# Substitutions in a minibinder against RuvA

The target is the Holliday junction branch migration complex subunit RuvA from Alphaproteobacteria.

Target sequence: MIAQLSGRLVSADLTNLILDVQGVGYLIHATGRTLAQIGQPGDMVTLVTELLVREDSLTLYGFKDTAEQAAFRMLQTVQGVGAKAALSILTTLPADELSQAILAGDKAMVSRADGIGPKLAQRIINELAHKLPASLNTGPAPFDLASAGGLEGCG

Starting binder: SKLVVIDAKDLLAFYRAFREELRKEGLDAEELFAQGDSREAKRALERVLKKNKLDYPVDGVFPVFREIARALRQ

Modelled complex:
Amino acid sequence: MIAQLSGRLVSADLTNLILDVQGVGYLIHATGRTLAQIGQPGDMVTLVTELLVREDSLTLYGFKDTAEQAAFRMLQTVQGVGAKAALSILTTLPADELSQAILAGDKAMVSRADGIGPKLAQRIINELAHKLPASLNTGPAPFDLASAGGLEGCG
Amino acid sequence: SKLVVIDAKDLLAFYRAFREELRKEGLDAEELFAQGDSREAKRALERVLKKNKLDYPVDGVFPVFREIARALRQ
Repeated sequence: MIAQLSGRLVSADLTNLILDVQGVGYLIHATGRTLAQIGQPGDMVTLVTELLVREDSLTLYGFKDTAEQAAFRMLQTVQGVGAKAALSILTTLPADELSQAILAGDKAMVSRADGIGPKLAQRIINELAHKLPASLNTGPAPFDLASAGGLEGCG
Repeated sequence: SKLVVIDAKDLLAFYRAFREELRKEGLDAEELFAQGDSREAKRALERVLKKNKLDYPVDGVFPVFREIARALRQ
């Protein structure tokens, strides 16, 4: 599935941006890292996007690249990690650093993210440590989450 | 001229109402928006927007409705 939006950046703050897609403004949630790199109002921007569909809402998330999106999806496979928590983690740790922390069992690194306590950090590590190779090679997730040489040496 | 901002709650409700309007015409929104040729889907969207007096530009709504339709087909 290809999921991206292109448009003119209207504004960005600490947690979301508004993208003008041919006269329709979309509120897009993103990591703080992506928001810092998104550009200036008036710039044409293309974001990799994810739609989360719930019973009473549909929320649009935007990512700078497919690695960030893959990490966002992977994090939400963990019980107790929703979209807000996943964005918090990726604001604190880029996708490659998150992968390194998971492979190293570094609970303290993962718990640096706001709203992530020691129990949830340990669950994230436990559940994702064996999924990283699969996430690199399968599904809609891009392979460059911890892929192109980033896993070498982690064993 | 005026930017129309769609809130997340309104977006889902809007898509579902659109799907229901198409269903009354015997059309499946997820199938229609998954097609490579977007002309029929855009015409259907324009028709439904006009019928419901919604002031959203078709070309601004279409890309997101296509992504919603693709997500719901899976």

Every structure and binding outcome here is a prediction, with no measurement behind it.

## The N-terminal loop and helix 1

Does V5Y+A8G impair binding?

Result: No, predicted binding improves greatly. In the binder's loop, Tyr5 keeps valine's contact with target Gly25 and also reaches Ile18. In helix 1, Ala8 only grazes target Leu58, whereas Gly8 forms a backbone hydrogen bond with it, perhaps because losing the methyl lets the chains approach. Either substitution could drive the gain, and both enter the template.

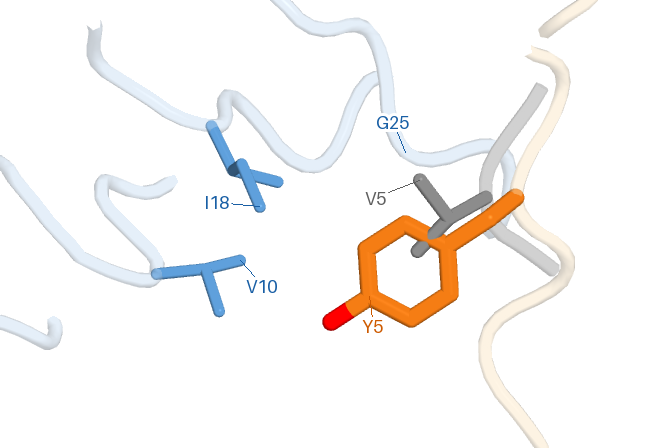
V5Y beside target Val10, Ile18 and Gly25, with the old side chain gray, the new one orange and target residues blue. The close-ups each come from a single predicted structure, whose polar contacts are dashed; a bond that most other predictions lack is treated as absent in the text.

How should G8Q+R16N rank against the template?

Result: About level in predicted binding. Gln8 trades the bond to target Leu58 for packing and a hydrogen bond at Leu27. Asn16 loses arginine's bond to the target's Glu55 backbone, and binder Ile6 loses its bond to target Gly25. The new contacts may offset these losses. The template stays.

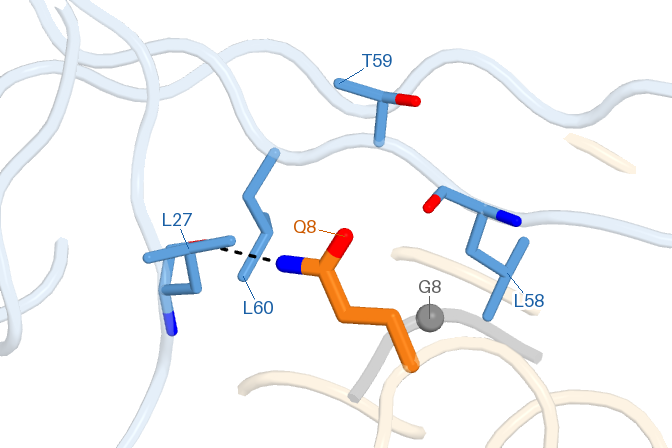
G8Q with target Leu27, Leu58, Thr59 and Leu60.

Does I6E+L11V leave binding intact?

Result: No, predicted binding is far weaker, with no reliable pose. In the template, Ile6 lies against target Val24 and Leu11 against target Leu58. A charge at one nonpolar contact and a shorter side chain at the other could each be responsible.

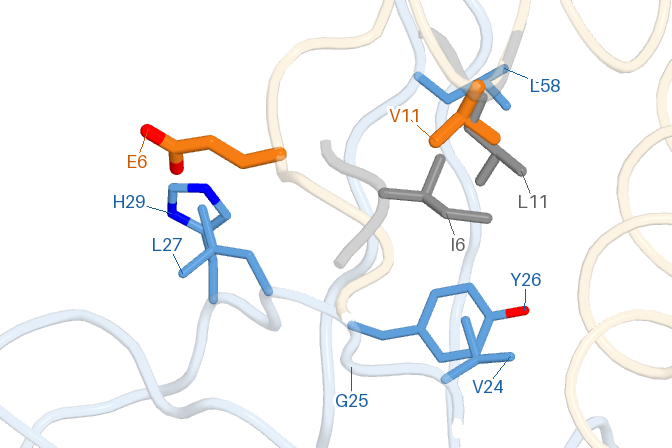
I6E+L11V laid onto the template's pose, near target Val24, Gly25, Tyr26 and Leu58.

## Helices 1 and 4 and the backbone contacts

Would ordering V64I give me a better binder?

Result: No, it is predicted to be worse. Val64, in helix 4, sits against target Leu5 and Tyr26. Isoleucine keeps Tyr26 but exchanges Leu5 for Leu60, suggesting that even one extra carbon disturbs the fit.

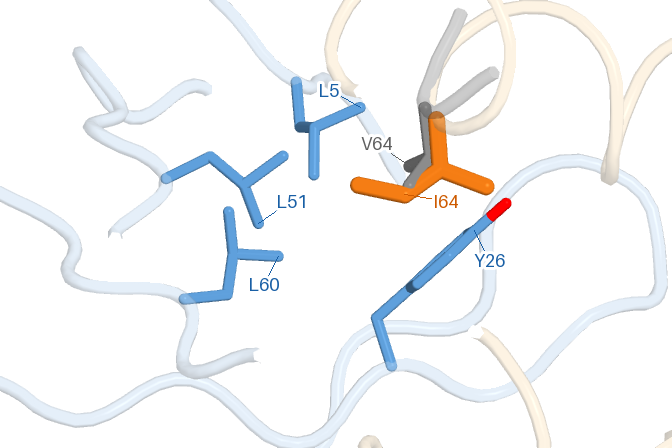
V64I among target Leu5, Tyr26, Leu51 and Leu60.

Would L12E count as affinity maturation?

Result: No, predicted affinity falls. Glu12 touches the same target residues as leucine, Asp56, Ser57 and Leu58, but brings a negative charge to an acidic loop, where repulsion is plausible. Binder Arg16 loses its bond to target Glu55. New contacts from binder Ile6 to target Leu27 and binder Leu72 to target Val53 do not compensate.

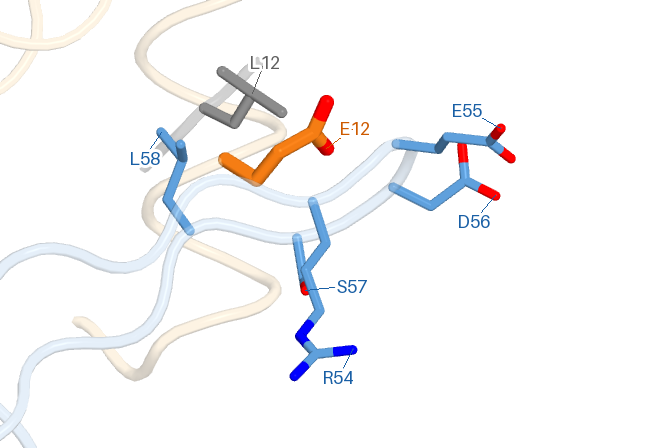
L12E beside the target's Arg54 to Leu58 segment.

Does K9Y+L12S weaken binding?

Result: Yes, the mutant is predicted to bind less well. Tyr9 rests on target Asp56, which lysine only brushes. Ser12 keeps target Leu58 but loses Asp56 and Ser57, and binder Arg16 again loses its hydrogen bond. Together with L12E, this suggests that position 12 needs leucine's nonpolar bulk, though Tyr9 may share the blame.

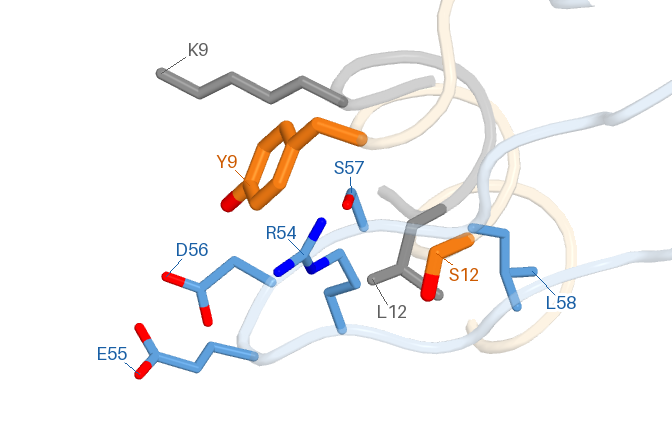
K9Y+L12S near target Asp56, Ser57 and Leu58.

Where does G8A+G60A rank against the template?

Result: Far below it in predicted binding, with no dependable pose. Both binder glycines make backbone hydrogen bonds in the template, Gly8 to target Leu58 and Gly60 to target Tyr26. The starting binder docks with Ala8, so crowding by the new methyl at position 60 is the likelier cause, although it is not tested alone.

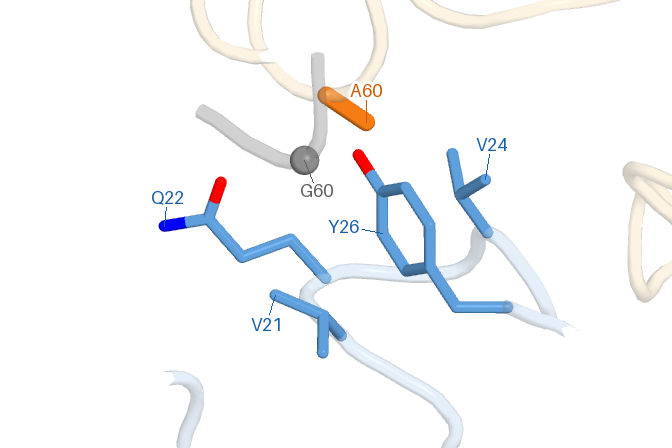
G60A with target Val21, Gln22, Val24 and Tyr26.

Does binding survive L12I+V64W?

Result: No, predicted binding drops sharply and the pose is uncertain. Ile12 changes the branching of the side chain that covers target Asp56 to Leu58. Trp64 puts a large ring where valine meets target Leu5 and Tyr26. Since even isoleucine is unfavorable at position 64, overpacking is plausible, but either substitution may contribute.

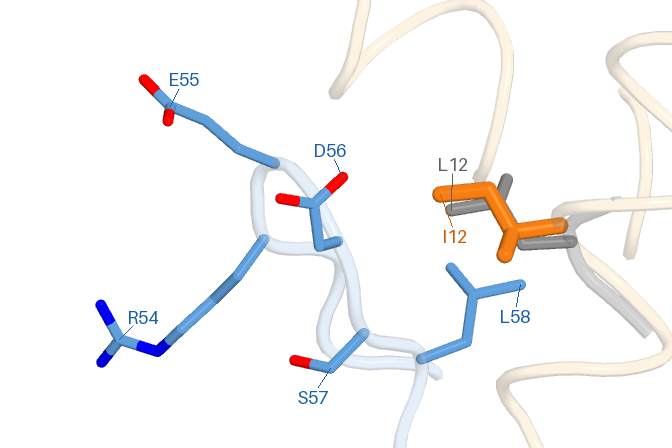
L12I beside target Asp56, Ser57 and Leu58.

Is V4I+L11E worth ordering over the template?

Result: No, it is predicted to be much worse, and no trustworthy complex emerges. Binder Val4 bonds to target Gly23 and Gly25 through its backbone, which isoleucine could also do. Glu11 seems more disruptive, placing a charge where leucine meets target Leu58, but the two effects are not separated.

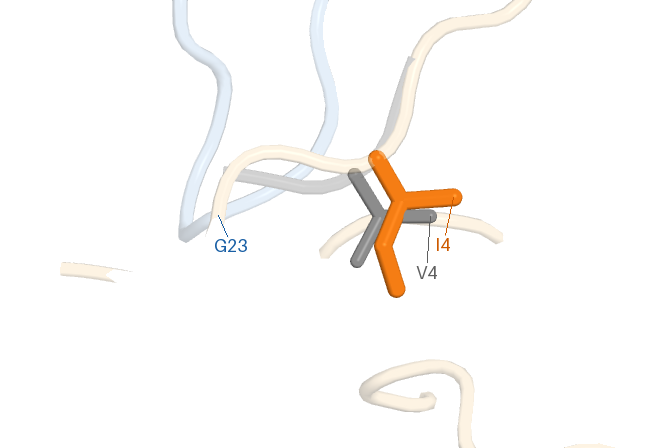
V4I next to target Gly23.

## Position 3 and the face of helix 4

Would L3V mature affinity?

Result: No, predicted affinity stays about flat. The shorter Val3 keeps target Asp20 and Val24 while giving up Gly23 and Gly25, so those last two side-chain contacts appear dispensable. The template keeps leucine.

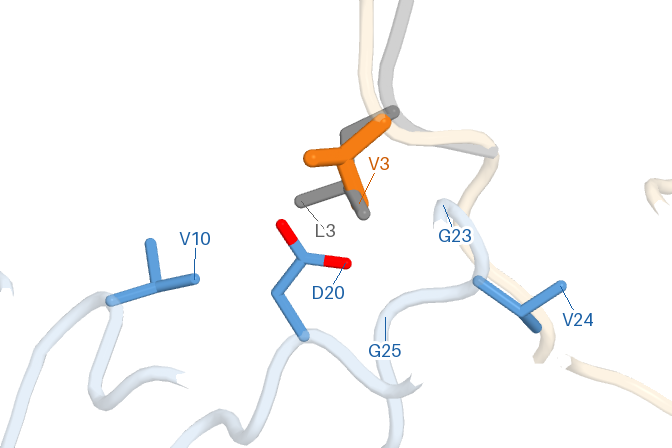
L3V with target Val10, Asp20, Gly23, Val24 and Gly25.

Does R16S+P63V impair binding?

Result: Yes, severely in the prediction, leaving no credible pose. Serine probably cannot reach the target's Glu55 backbone as Arg16 does, and valine replaces the proline that lies against target Leu5. An earlier mutant tolerates losing Arg16, which points tentatively to position 63.

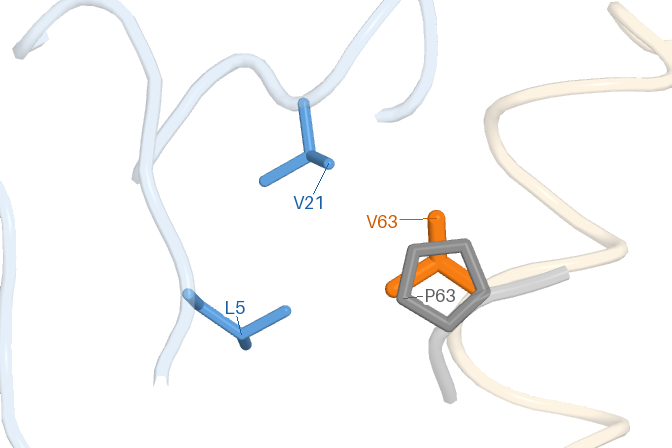
P63V near target Leu5 and Val21.

How does P63R compare with the template?

Result: Its predicted binding is far lower, again without a reliable pose. This time the loss belongs to position 63 alone. A long, charged arginine probably fits poorly against target Leu5, and removing proline's ring may also alter the start of helix 4.

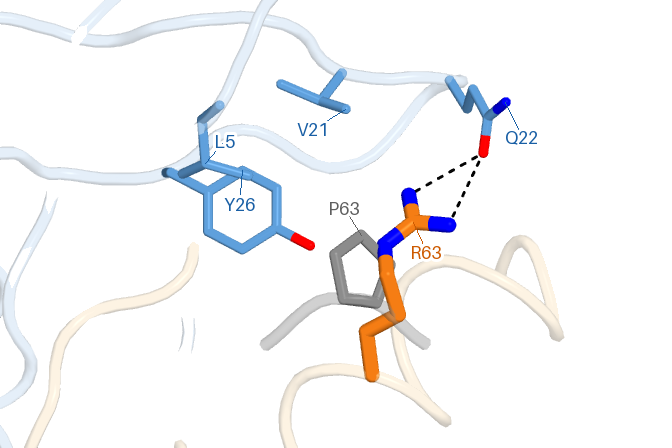
P63R among target Leu5, Val21, Gln22 and Tyr26.

Does E67M leave binding intact?

Result: Yes, and predicted binding improves. Glu67 contacts target Ala3, while methionine keeps that contact and adds Leu5. A flexible, uncharged side chain likely suits these nonpolar residues better than a carboxylate does. Met67 joins the template.

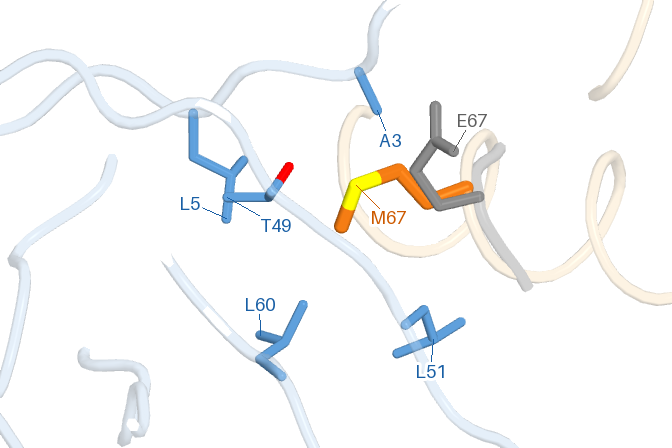
E67M with target Ala3, Leu5, Thr49, Leu51 and Leu60.

## Helix 3 and both sides of the interface

Would ordering L3V+S38F give me a better binder?

Result: Yes, a better one by prediction. Val3 again keeps only target Asp20 and Val24, and position 38, in helix 3, has no lasting target contact as serine or phenylalanine. Binder Ile6 shifts from target Val24 to Tyr26, and binder Met67 gains target Leu51. L3V alone is neutral on the earlier template, so Phe38 may act indirectly, but the contacts do not settle the cause. Both substitutions are carried forward.

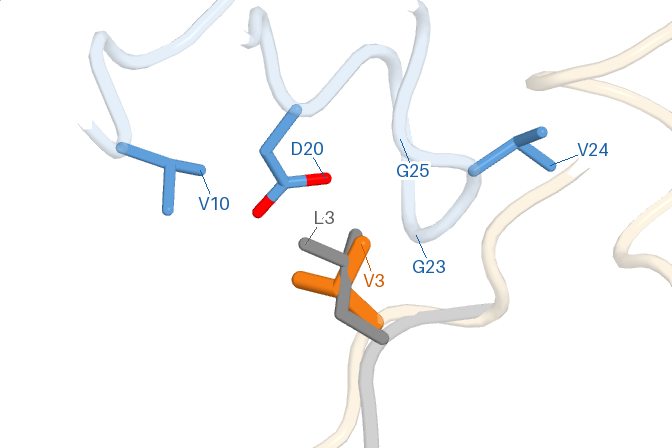
L3V beside target Asp20, Gly23, Val24 and Gly25.

Is V4R+E46R an affinity-maturing change?

Result: No, predicted affinity is essentially unchanged. Arg4 keeps the backbone bonds to target Gly23 and Gly25, consistent with the side chain mattering little there. Position 46, in helix 3, stays clear of the target. Binder Arg16 gains a salt bridge to target Asp56 without a net benefit, and the template stays.

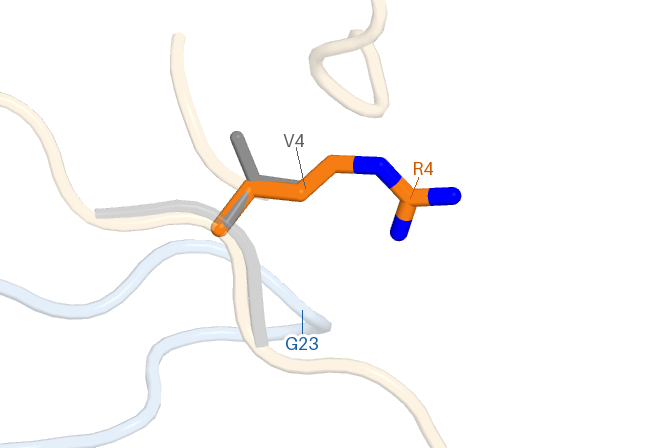
V4R next to target Gly23.

Does L11F+I68V harm binding?

Result: No, predicted binding holds about steady. Phe11 keeps leucine's contacts with target Tyr26 and Leu58, and Val68 keeps isoleucine's with target Leu51 and Leu58. Binder Leu12 gains target Val53, but binder Ile6 and Gly8 lose their backbone bonds, and Ile6 leaves target Tyr26. Gains and losses may balance, and the mutant is not adopted.

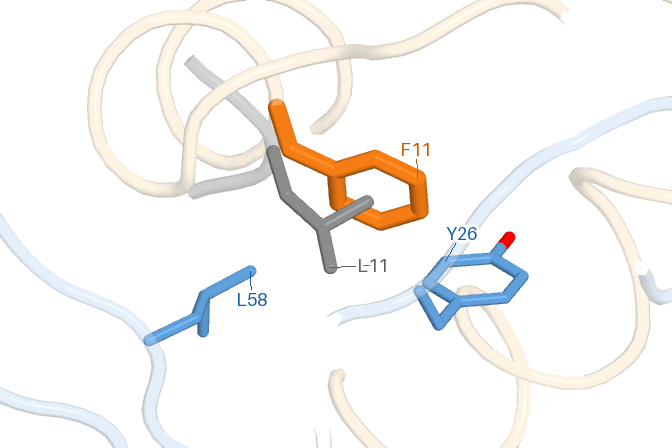
L11F with target Tyr26 and Leu58.

How should P63A+R70E rank against the template?

Result: Below it in predicted binding. Ala63, like proline, only skims target Leu5 and Val21, while Glu70 touches target Met1 more than arginine does. Binder Ile6 moves from target Tyr26 to Val24, and binder Met67 gains target Leu60, but the backbone bonds of binder Ile6 and Gly8 disappear. The previous mutant loses those bonds without penalty, so they cannot fully explain the decline.

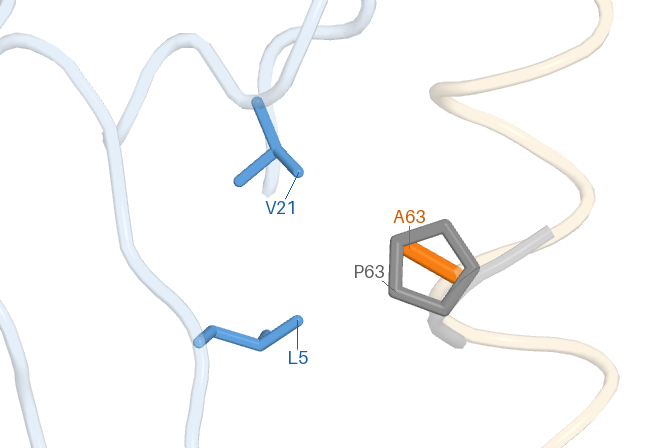
P63A near target Leu5 and Val21.

## The whole interface

The best design carries L3V+V5Y+A8G+S38F+E67M. It is predicted to bind far better than the starting binder, with a confidently modelled interface.

Final binder: SKVVYIDGKDLLAFYRAFREELRKEGLDAEELFAQGDFREAKRALERVLKKNKLDYPVDGVFPVFRMIARALRQ

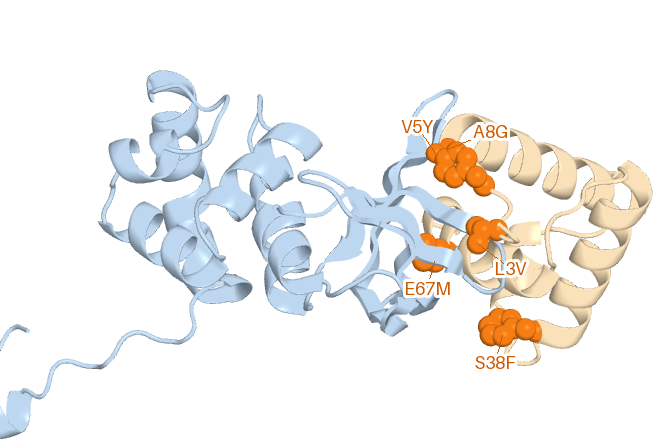
The final complex, with the target pale blue, the binder pale orange and the side chains that differ from the start as orange spheres.

The predictions favor a binder that pairs with the target's backbone and covers the nonpolar residues of its strands. Binder Val4 and Ile6 bond to the target's Gly23 to Gly25 stretch, binder Gly8 to target Leu58, and binder Gly60 to target Tyr26. Glycine looks safest at position 60. Tyr5 and Gly8 are favored as a pair, although glutamine at 8 is tolerated in one mutant.

In helix 1, the models favor leucine or phenylalanine at 11, against target Tyr26 and Leu58, and leucine at 12, over target Asp56 to Leu58. In helix 4, they favor proline at 63, a compact valine at 64 against target Leu5 and Tyr26, methionine at 67 by target Thr49 and Leu51, and isoleucine or valine at 68 against target Leu51 and Leu58. Positions 3, 4 and 46 appear more permissive, and Phe38 accompanies a gain without touching the target.

The predictions argue against enlarging Val64, replacing Pro63 or putting an acidic residue at 12. Less certainly, since the evidence comes from paired substitutions, they also disfavor charges at 6 and 11 and a small polar side chain at 12.